# Substitutions in an antibody Fv against Burkholderia immunity protein 22

The binder covered a largely loop-built surface of immunity protein 22, part of a Burkholderia polymorphic toxin system. Aromatic side chains lay there among acidic residues and exposed backbone groups.

Target sequence, possibly a single domain: MEKANKVSVWVGKFTDDDDLTDYIENAYDENGDSFNQFRDDTGIDWFDDGFREADMLQPDLSLRENLVGFSWIDSFADVLILQLEAMRSADDNGLILLYNFQYENAESVRPASRVRFVGTFDFQT

Starting Fv: VH: EVKLQQSGAELVKPGASVKLSCTASGFSSFFRYLHWVKQRPGQGLEWIGRINTRNGSTKYDPKFQGKATITVDMYSNIAYLRLTSLTSEDTAVYYCGRYQVPYPLDLWGAGTTVTVSS VL: DIELTQSPSSVPVTLGESVSISCRSSTSLQHPSGNNYLYWFLQRPGQSPQLLIYYATNLLSGVSDRFSGSGSGTDFTLRISRVEAGDFGVYYCLQYTEYSVTFGSGTKLEIK

Predicted structure:
């Protein structure tokens, strides 16, 4: 799963920034076990939070405008935009990126998953 | 080359407010996460808070709640730090810095000196 | 609240010698990945801080391999081999999480 210079990207529908944040952050139950709905939906056992970026997409901005400021984005923006144009629905208003990570669990995604896998891309630092 | 440019030095009276600015130039027009850091004369570094420059969401160190307000104008790509009710404790250099995965604060502005003097 | 305590607060050093600087965290900075969310900065006189080491042990590109980071959990060390004139200044450790950012108290490296 960890893979240098790869970034994996998902889209989904979220009500606001707090909803997205709650979806991707670890929470803990009364036994001290971690809970993370993004991991549950995607089948990812674990990932490095320091390599995660996520944000809401503004509906009145272009995809390129919405991508401004993501880490290393200029090295993969064109390819990501082409893929987003091919598969993103109007309801997809949240973006999640895992850097140095190659996602390989696409066939095991839960039917009720809040996110859809966009692709894995090469990025340059 | 990407650079963070900060506004010029400020000399202000106790009880006043001041608004400092930070803008990016170069390859990326702006970063999603921009941080503000305080350094009093001869003292260490203190994190103030950060802003998501695309949606305005902020987080602050508790000791700066009510003292500092971080904002951004997305159209001009200018981030701001507003400090209120200034006292001598607010005399410091204020830096802006970016986060770029996985590097916290890999790029810094040159700092803005604020002097609070009666 | 995470606290980072650096020691010593100041260390005089002769050019060409080696020195170690300590950073101790009030709580473990180790992530389940094994990475430690601890970073080292150098602030030279009159300059902005410069990031040297990320995840406790990894040098940024362009940083001299005379610098090395070590440690895990709560105890971390920055080692500087063969100290040069450009190495003088104040060294800070930093912890970074999505919830909080804390700088260490600083260690001043001085010419002996």
């Amino acid at each position: 799963m960890e893979k240098a210079n790869k970034v994996s990207v998902w889209v989904g529908k979220f009500t606001d920034d707090d909803d997205l944040t709650d979806y991707i952050e670890n929470a803990y139950d009364e036994n001290g076990d971690s809970f993370n709905q993004f991991r549950d939906d995607t089948g990812i056992d674990w990932f490095d939070d320091g390599f995660r970026e996520a944000d809401m997409l503004q509906p009145d901005l272009s995809l390129r405008e919405n991508l401004v400021g993501f880490s290393w984005i200029d090295s993969f923006a064109d390819v990501l935009i082409l893929q987003l144009e091919a598969m993103r629905s109007a309801d997809d208003n949240g973006l999640i990126l895992l850097y140095n990570f190659q996602y390989e669990n696409a066939e095991s995604v839960r039917p009720a998953s809040r996110v859809r896998f966009v692709g894995t891309f090469d990025f340059q630092t | 080359e990407v650079k963070l440019q900060q506004s010029g030095a400020e000399l202000v009276k106790p009880g006043a407010s001041v608004k400092l600015s930070c803008t990016a130039s170069g390859f990326s027009s702006f970063f999603r996460y921009l941080h503000w850091v305080k350094q009093r004369p001869g003292q260490g570094l203190e994190w103030i808070g950060r802003i998501n420059t695309r949606n305005g969401s902020t987080k602050y160190d508790p000791k700066f709640q009510g003292k500092a307000t971080i904002t951004v104008d997305m159209y001009s790509n200018i981030a701001y730090l507003r400090l209120t009710s200034l006292t001598s404790e607010d005399t410091a250099v204020y830096y802006c810095g970016r986060y770029q995965v996985p590097y916290p604060l890999d790029l810094w502005g040159a700092g803005t000196t604020v002097t609070v003097s009666s | 609240d995470i606290e980072l305590t650096q020691s010593p607060s100041s260390v005089p050093v002769t050019l060409g010698e080696s020195v170690s600087i300590s950073c101790r965290s009030s709580t473990s900075l180790q992530h389940p990945s094994g990475n430690n969310y601890l970073y080292w900065f150098l602030q030279r006189p009159g300059q902005s801080p410069q990031l040297l080491i990320y995840y406790a042990t990894n040098l940024l590109s362009g940083v001299s391999d005379r610098f090395s980071g070590s440690g895990s959990g709560t105890d971390f060390t920055l080692r500087i081999s063969r100290v040069e004139a450009g190495d003088f200044g104040v060294y800070y450790c930093l912890q970074y999480t999505e919830y909080s950012v804390t700088f260490g108290s600083g260690t001043k490296l001085e010419i002996k």

Numbering runs sequentially along each chain and follows no antibody scheme. All structures and outcomes here came from a structural model and, though plausible, remain unverified by experiment.

## Heavy-chain V101D + light-chain S33R + Y99L

With heavy-chain V101D and light-chain S33R + Y99L, the candidate was predicted to grip the target far worse than the starting design. Heavy-chain Val101 had nestled against target Phe51, Glu53, Ser71 and Tyr99, light-chain Ser33 against target Trp46, and light-chain Tyr99 had hydrogen-bonded to target Glu25. The candidate could not be placed reliably. Burying a carboxylate near Glu53 may have been costly, but no substitution was tested alone.

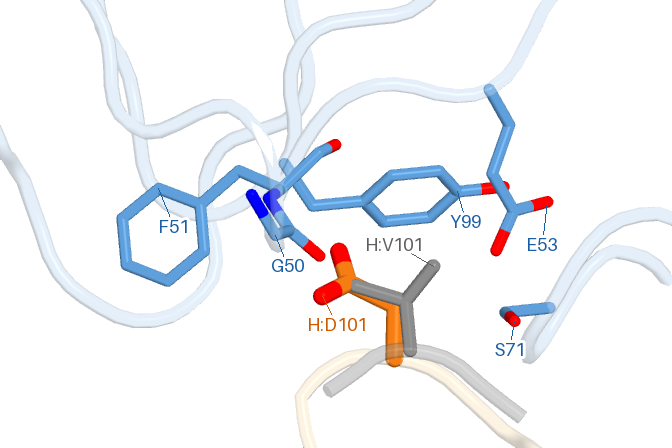
Heavy-chain V101D near target Phe51, Glu53, Ser71 and Tyr99, with the old side chain gray, the new one orange and target residues blue. Here and below, any dashes link polar atoms that lie close in one sampled model; the discussion ignores those that don't recur across predictions.

## Heavy-chain Y33F

Heavy-chain Y33F left predicted binding essentially unaffected and was not kept. The tyrosine had only grazed target Ala54, and phenylalanine made no lasting contact, so the hydroxyl apparently contributed little.

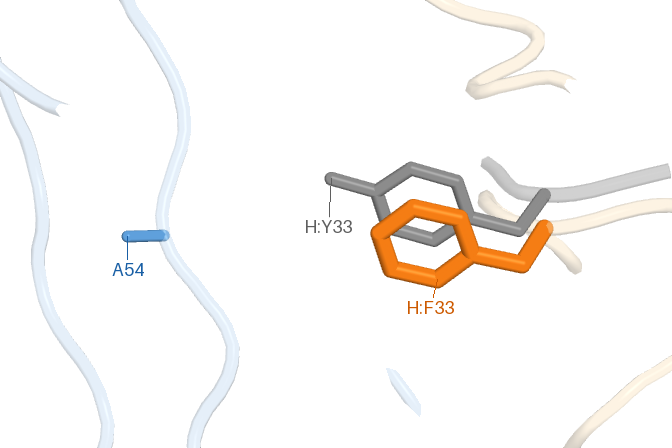
Heavy-chain Y33F beside target Ala54.

## Heavy-chain Y103F + light-chain H31N + Y99D

Heavy-chain Y103F with light-chain H31N + Y99D received a favorable binding prediction and became the best design so far. In CDR-H3, Phe103 kept the tyrosine's contact with target Trp72 and also reached Thr125. Light-chain Asn31 still lay against target Trp46 but no longer against Asp48, while light-chain Asp99 gave up the contact with target Glu25. Hydrogen bonds to target Asp17, Asp49 and Asp55 were lost elsewhere. Better packing at Phe103 may have outweighed these losses, although the credit belonged to the combination.

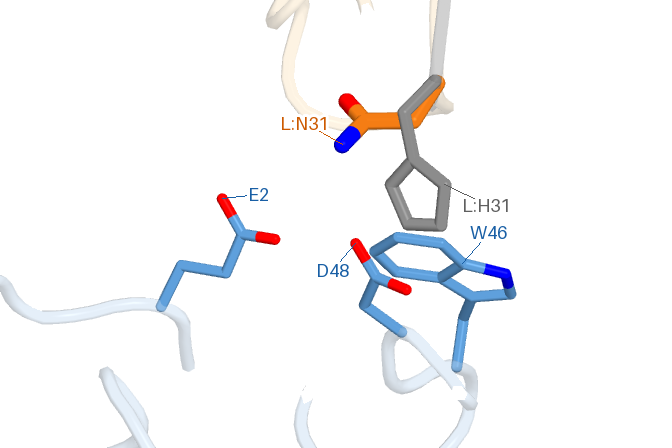
Light-chain H31N near target Glu2, Trp46 and Asp48, with the old binder laid onto the new pose.

## Heavy-chain Y99R + P102M + light-chain S33G

The candidate bearing heavy-chain Y99R + P102M and light-chain S33G was expected to engage the target about as tightly as the best design so far, which stayed in place. Arginine reproduced the tyrosine's hydrogen bond to the backbone of target Gly50, and methionine took over the proline's packing on Phe51. Glycine lost the serine's hydrogen bond to target Glu2 and only brushed Trp46. The preserved CDR-H3 contacts probably explained the even result.

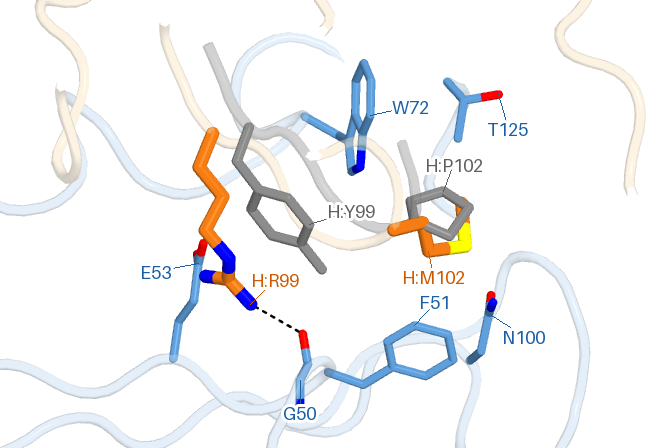
Heavy-chain Y99R + P102M near target Gly50, Phe51, Glu53 and Trp72.

## Heavy-chain S28T

With heavy-chain S28T, the modelled grip was about the same, and the substitution was set aside. This CDR-H1 serine had no stable target contact, and threonine just reached target Asp74. New packing elsewhere, of heavy-chain Arg54 on target Asn66 and light-chain Ser33 on target Trp46, brought no evident gain.

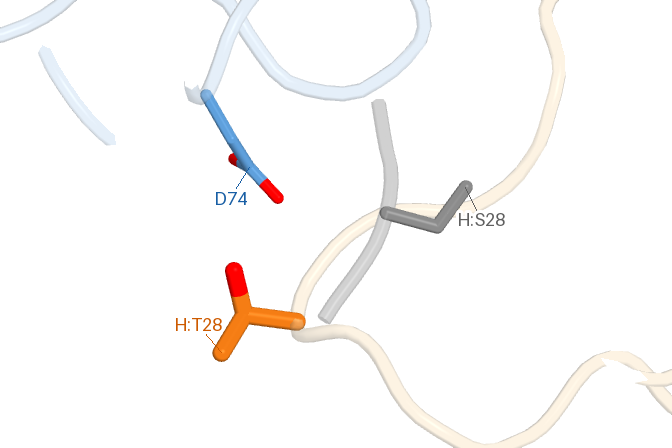
Heavy-chain S28T beside target Asp74, with the old binder superposed on the new pose.

## Heavy-chain R54K

Predicted binding was little changed by heavy-chain R54K, so arginine stayed. In CDR-H2, it had packed against target Asp55, formed a salt bridge with it and hydrogen-bonded to the backbone of Asn66 and Val68. Lysine kept only the salt bridge. Heavy-chain Arg32 also lost its salt bridge to target Asp55, and heavy-chain Val101 its backbone bond to target Ser71. The contacts did not explain why these losses cost so little.

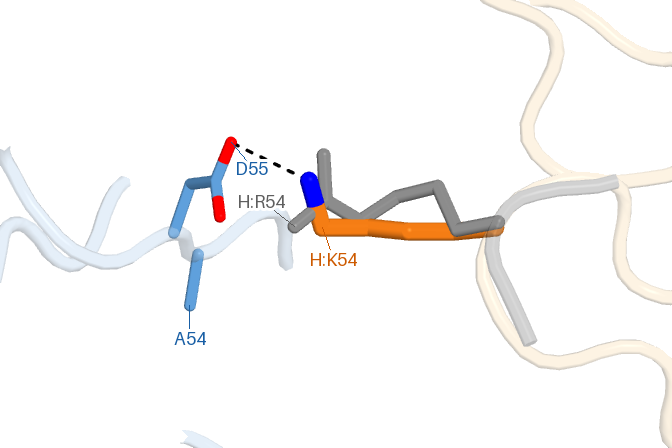
Heavy-chain R54K near target Ala54 and Asp55, with the old binder laid onto the new pose.

## Heavy-chain S29P

For heavy-chain S29P, the computed effect on binding was neutral, and it was not adopted. Serine had skimmed target Gly69, whereas proline made no persistent contact. The neighboring Ser28 gained a hydrogen bond to target Asp74, and Phe30 settled against target Val68. Loss of the bond between heavy-chain Val101 and target Ser71 may have offset these gains.

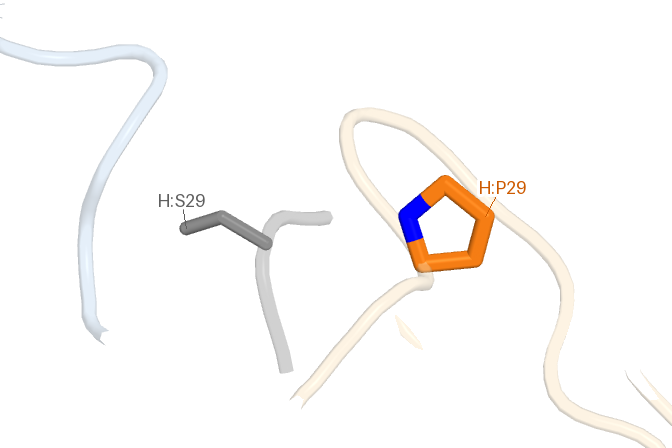
Heavy-chain S29P, with the old binder laid onto the new pose and no target residue near enough to draw.

## Heavy-chain F103G

The candidate bearing heavy-chain F103G was predicted to engage the target less tightly than the best design so far and was dropped. Removing the ring removed its packing against target Trp72 and Thr125. The position appeared to need nonpolar bulk, though glycine may also have loosened the loop.

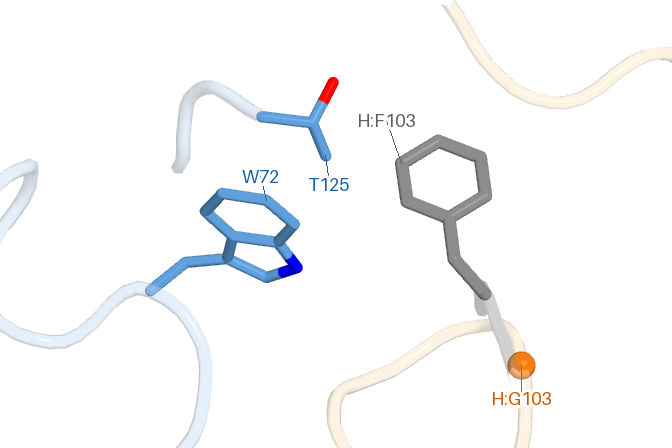
Heavy-chain F103G beside target Trp72 and Thr125.

## Heavy-chain P102M + F103L + light-chain S33G

With heavy-chain P102M + F103L and light-chain S33G, the predicted grip was about the same, and none was retained. Methionine again replaced proline against target Phe51, and glycine traded the bond to Glu2 for a faint touch on Trp46. Leucine lost target Thr125 but still covered Trp72. Together with F103G, this suggested that covering the tryptophan mattered more than having an aromatic ring.

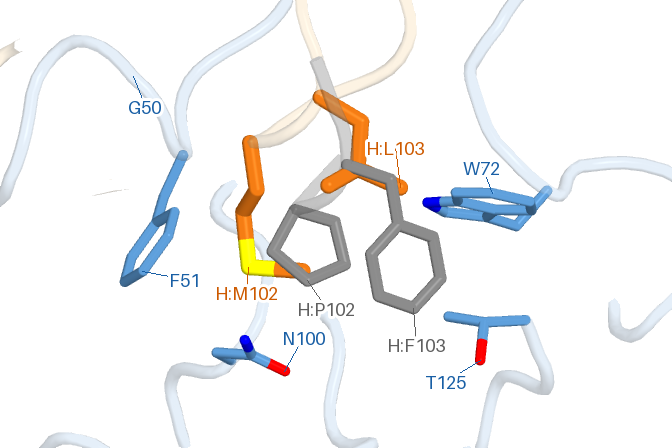
Heavy-chain P102M + F103L near target Phe51, Trp72 and Thr125.

## Light-chain Y55L

Light-chain Y55L greatly enhanced predicted binding and was carried into the best design so far. Both tyrosine and leucine packed against target Phe51 from CDR-L2, so the local contact did not explain the gain. Across the interface, heavy-chain Ser28 and Ser29 formed hydrogen bonds to target Asp74, while light-chain Asn31 left target Trp46 and light-chain Ser33 released target Glu2. The smaller side chain may have let the whole Fv seat more favorably.

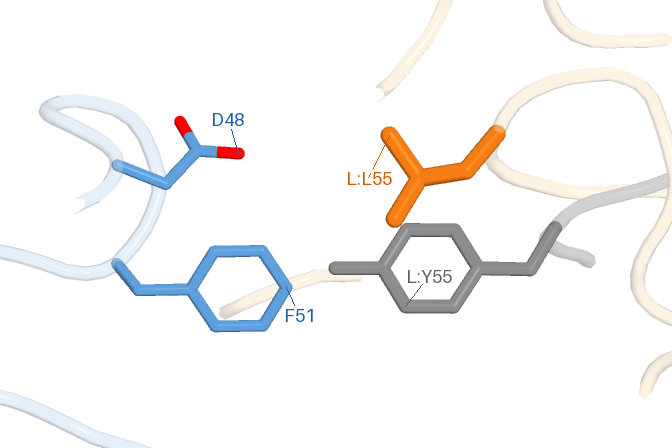
Light-chain Y55L near target Asp48 and Phe51.

## Heavy-chain S28T + P102M + light-chain Y37R

Heavy-chain S28T + P102M with light-chain Y37R drew an unfavorable binding prediction and was discarded. Threonine lost the serine's new bond to target Asp74, and the neighboring Ser29 let go of it too. Methionine extended the proline's contact with target Phe51 to Phe123 and Thr125. Light-chain Tyr37 had packed on and hydrogen-bonded to target Asp48 and Gly50, whereas arginine formed a salt bridge with Asp48 but left Gly50. The losses at Asp74 or Gly50 could have been responsible, but were not separated.

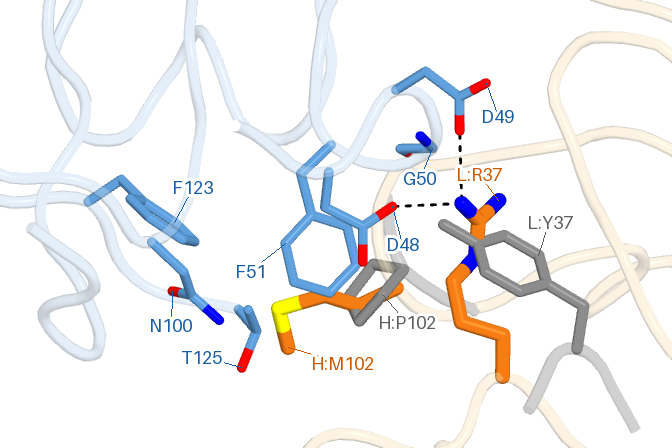
Light-chain Y37R and heavy-chain P102M near target Asp48, Gly50, Phe51, Phe123 and Thr125.

## Heavy-chain R54H

The candidate bearing heavy-chain R54H was computed to engage the target more tightly than the best design so far, and replaced it. Histidine gave up the arginine's salt bridge to target Asp55 but kept its hydrogen bonds to the backbone of Met56, Asn66 and Val68. It still packed against Asp55, Gly69 and Phe70, and exchanged packing on Val68 for Asn66. Heavy-chain Ser29 and Arg32 gained bonds to the backbone of target Gly69, and heavy-chain Asn52 regained its bond to target Asp55. Since lysine had kept the salt bridge without benefit, a compact polar ring seemed more useful here than charge.

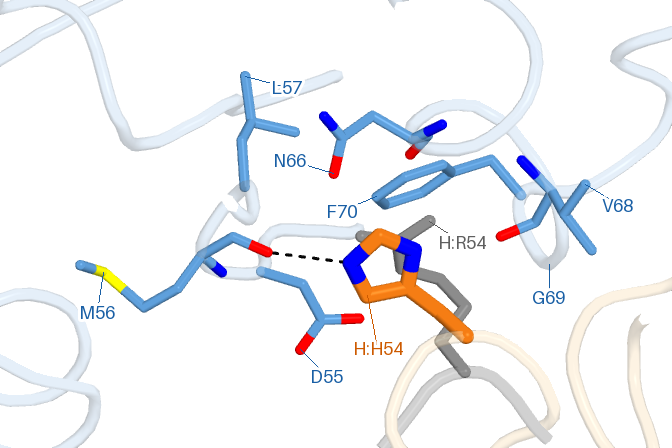
Heavy-chain R54H among target Asp55, Met56, Asn66, Val68, Gly69 and Phe70.

## Heavy-chain Y99H

With heavy-chain Y99H, the modelled grip was far worse, so tyrosine stayed. By then it only lightly touched target Gly50, Glu53 and Ser71. Histidine made no sustained contact, and the adjacent Arg98 lost its packing on target Trp72. These changes hardly accounted for so large a drop. Arginine had been tolerated here in an earlier combination, so a long side chain may have supported CDR-H3.

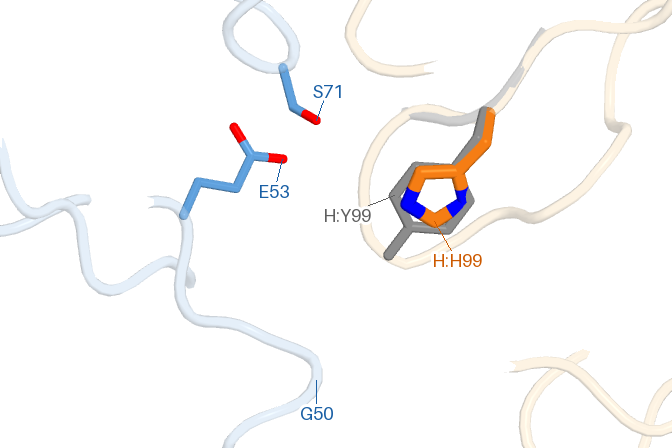
Heavy-chain Y99H near target Gly50, Glu53 and Ser71.

## Light-chain Y37I

Predicted binding was sharply diminished by light-chain Y37I, which was rejected. Tyrosine had hydrogen-bonded to target Asp48 and rested on Gly50, while isoleucine, shorter and without a hydroxyl, scarcely reached Asp48. The pose shifted, and heavy-chain Ser28 and Ser29 lost bonds to target Asp74. New contacts from heavy-chain Arg32 to target Val68 and Gly69 evidently did not compensate.

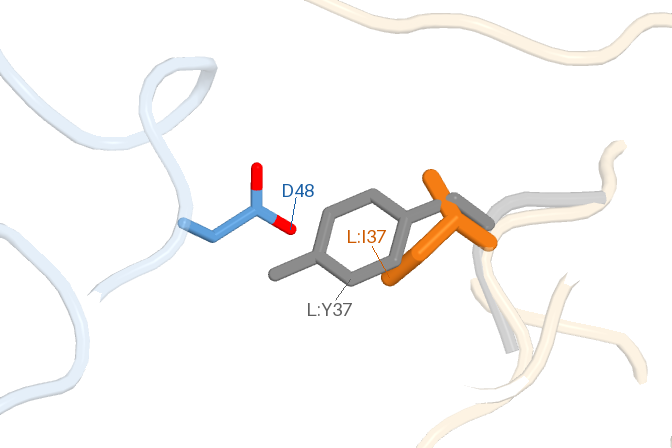
Light-chain Y37I beside target Asp48, with the old binder superposed on the new pose.

## Light-chain Y37L

The computed verdict on light-chain Y37L was strongly unfavorable for binding, and tyrosine was retained. Leucine likewise lost the bond to target Asp48 and the packing on Gly50. Backbone bonds from heavy-chain Ser28 and Ser29 to target Asp74 disappeared, as did that from Ser29 to target Gly69. Every replacement tried for Tyr37, including arginine, had left Gly50, suggesting that tyrosine helped position the Fv by engaging Asp48 and Gly50 together.

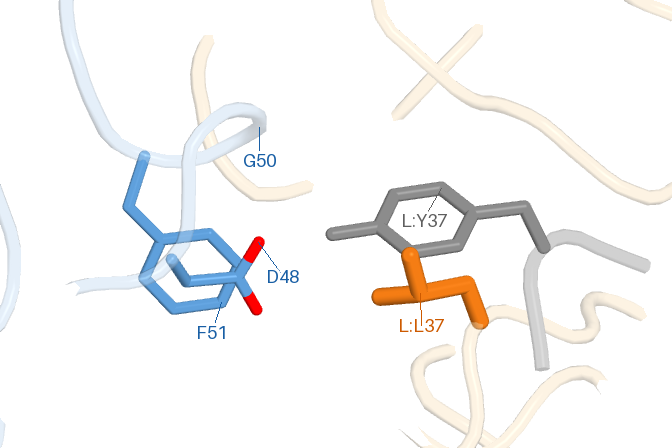
Light-chain Y37L near target Asp48, Gly50 and Phe51.

## What the predictions favored

The best design overall carried heavy-chain R54H + Y103F and light-chain H31N + Y55L + Y99D. It was predicted to bind far better than the starting design, with a confidently modelled interface.

Final Fv: VH: EVKLQQSGAELVKPGASVKLSCTASGFSSFFRYLHWVKQRPGQGLEWIGRINTHNGSTKYDPKFQGKATITVDMYSNIAYLRLTSLTSEDTAVYYCGRYQVPFPLDLWGAGTTVTVSS VL: DIELTQSPSSVPVTLGESVSISCRSSTSLQNPSGNNYLYWFLQRPGQSPQLLIYLATNLLSGVSDRFSGSGSGTDFTLRISRVEAGDFGVYYCLQYTEDSVTFGSGTKLEIK

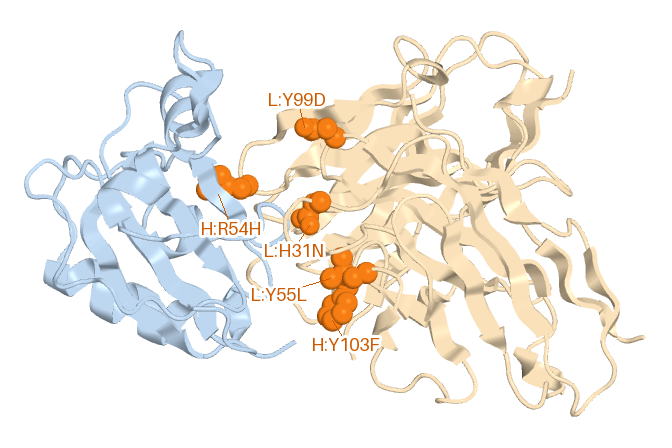
The final complex, with the target pale blue, the binder pale orange and side chains that differ from the start shown as orange spheres.

The predictions favored nonpolar cover for the target's aromatic residues. Heavy-chain Val101 and Pro102 and light-chain Leu55 met target Phe51, with leucine much preferred to tyrosine. Target Trp72, flanked by heavy-chain Arg98 and Gln100, called for a sizable hydrophobic residue at heavy-chain position 103.

The target's aspartates were served largely by neutral hydrogen-bond donors: light-chain Asn31, Ser33, Asn35 and especially Tyr37 at Asp48, heavy-chain Ser28 and Ser29 at Asp74, and heavy-chain Asn52 and Asn55 at Asp55. Heavy-chain Arg32 supplied salt bridges to target Glu53 and Asp55, while histidine was preferred at heavy-chain position 54, against the target backbone around Asn66 and Val68.

The predictions argued against aliphatic replacements for light-chain Tyr37, histidine at heavy-chain position 99 and glycine at heavy-chain position 103. Aspartate at heavy-chain position 101 and arginine at light-chain position 37 were also suspect, though each was seen only alongside other substitutions.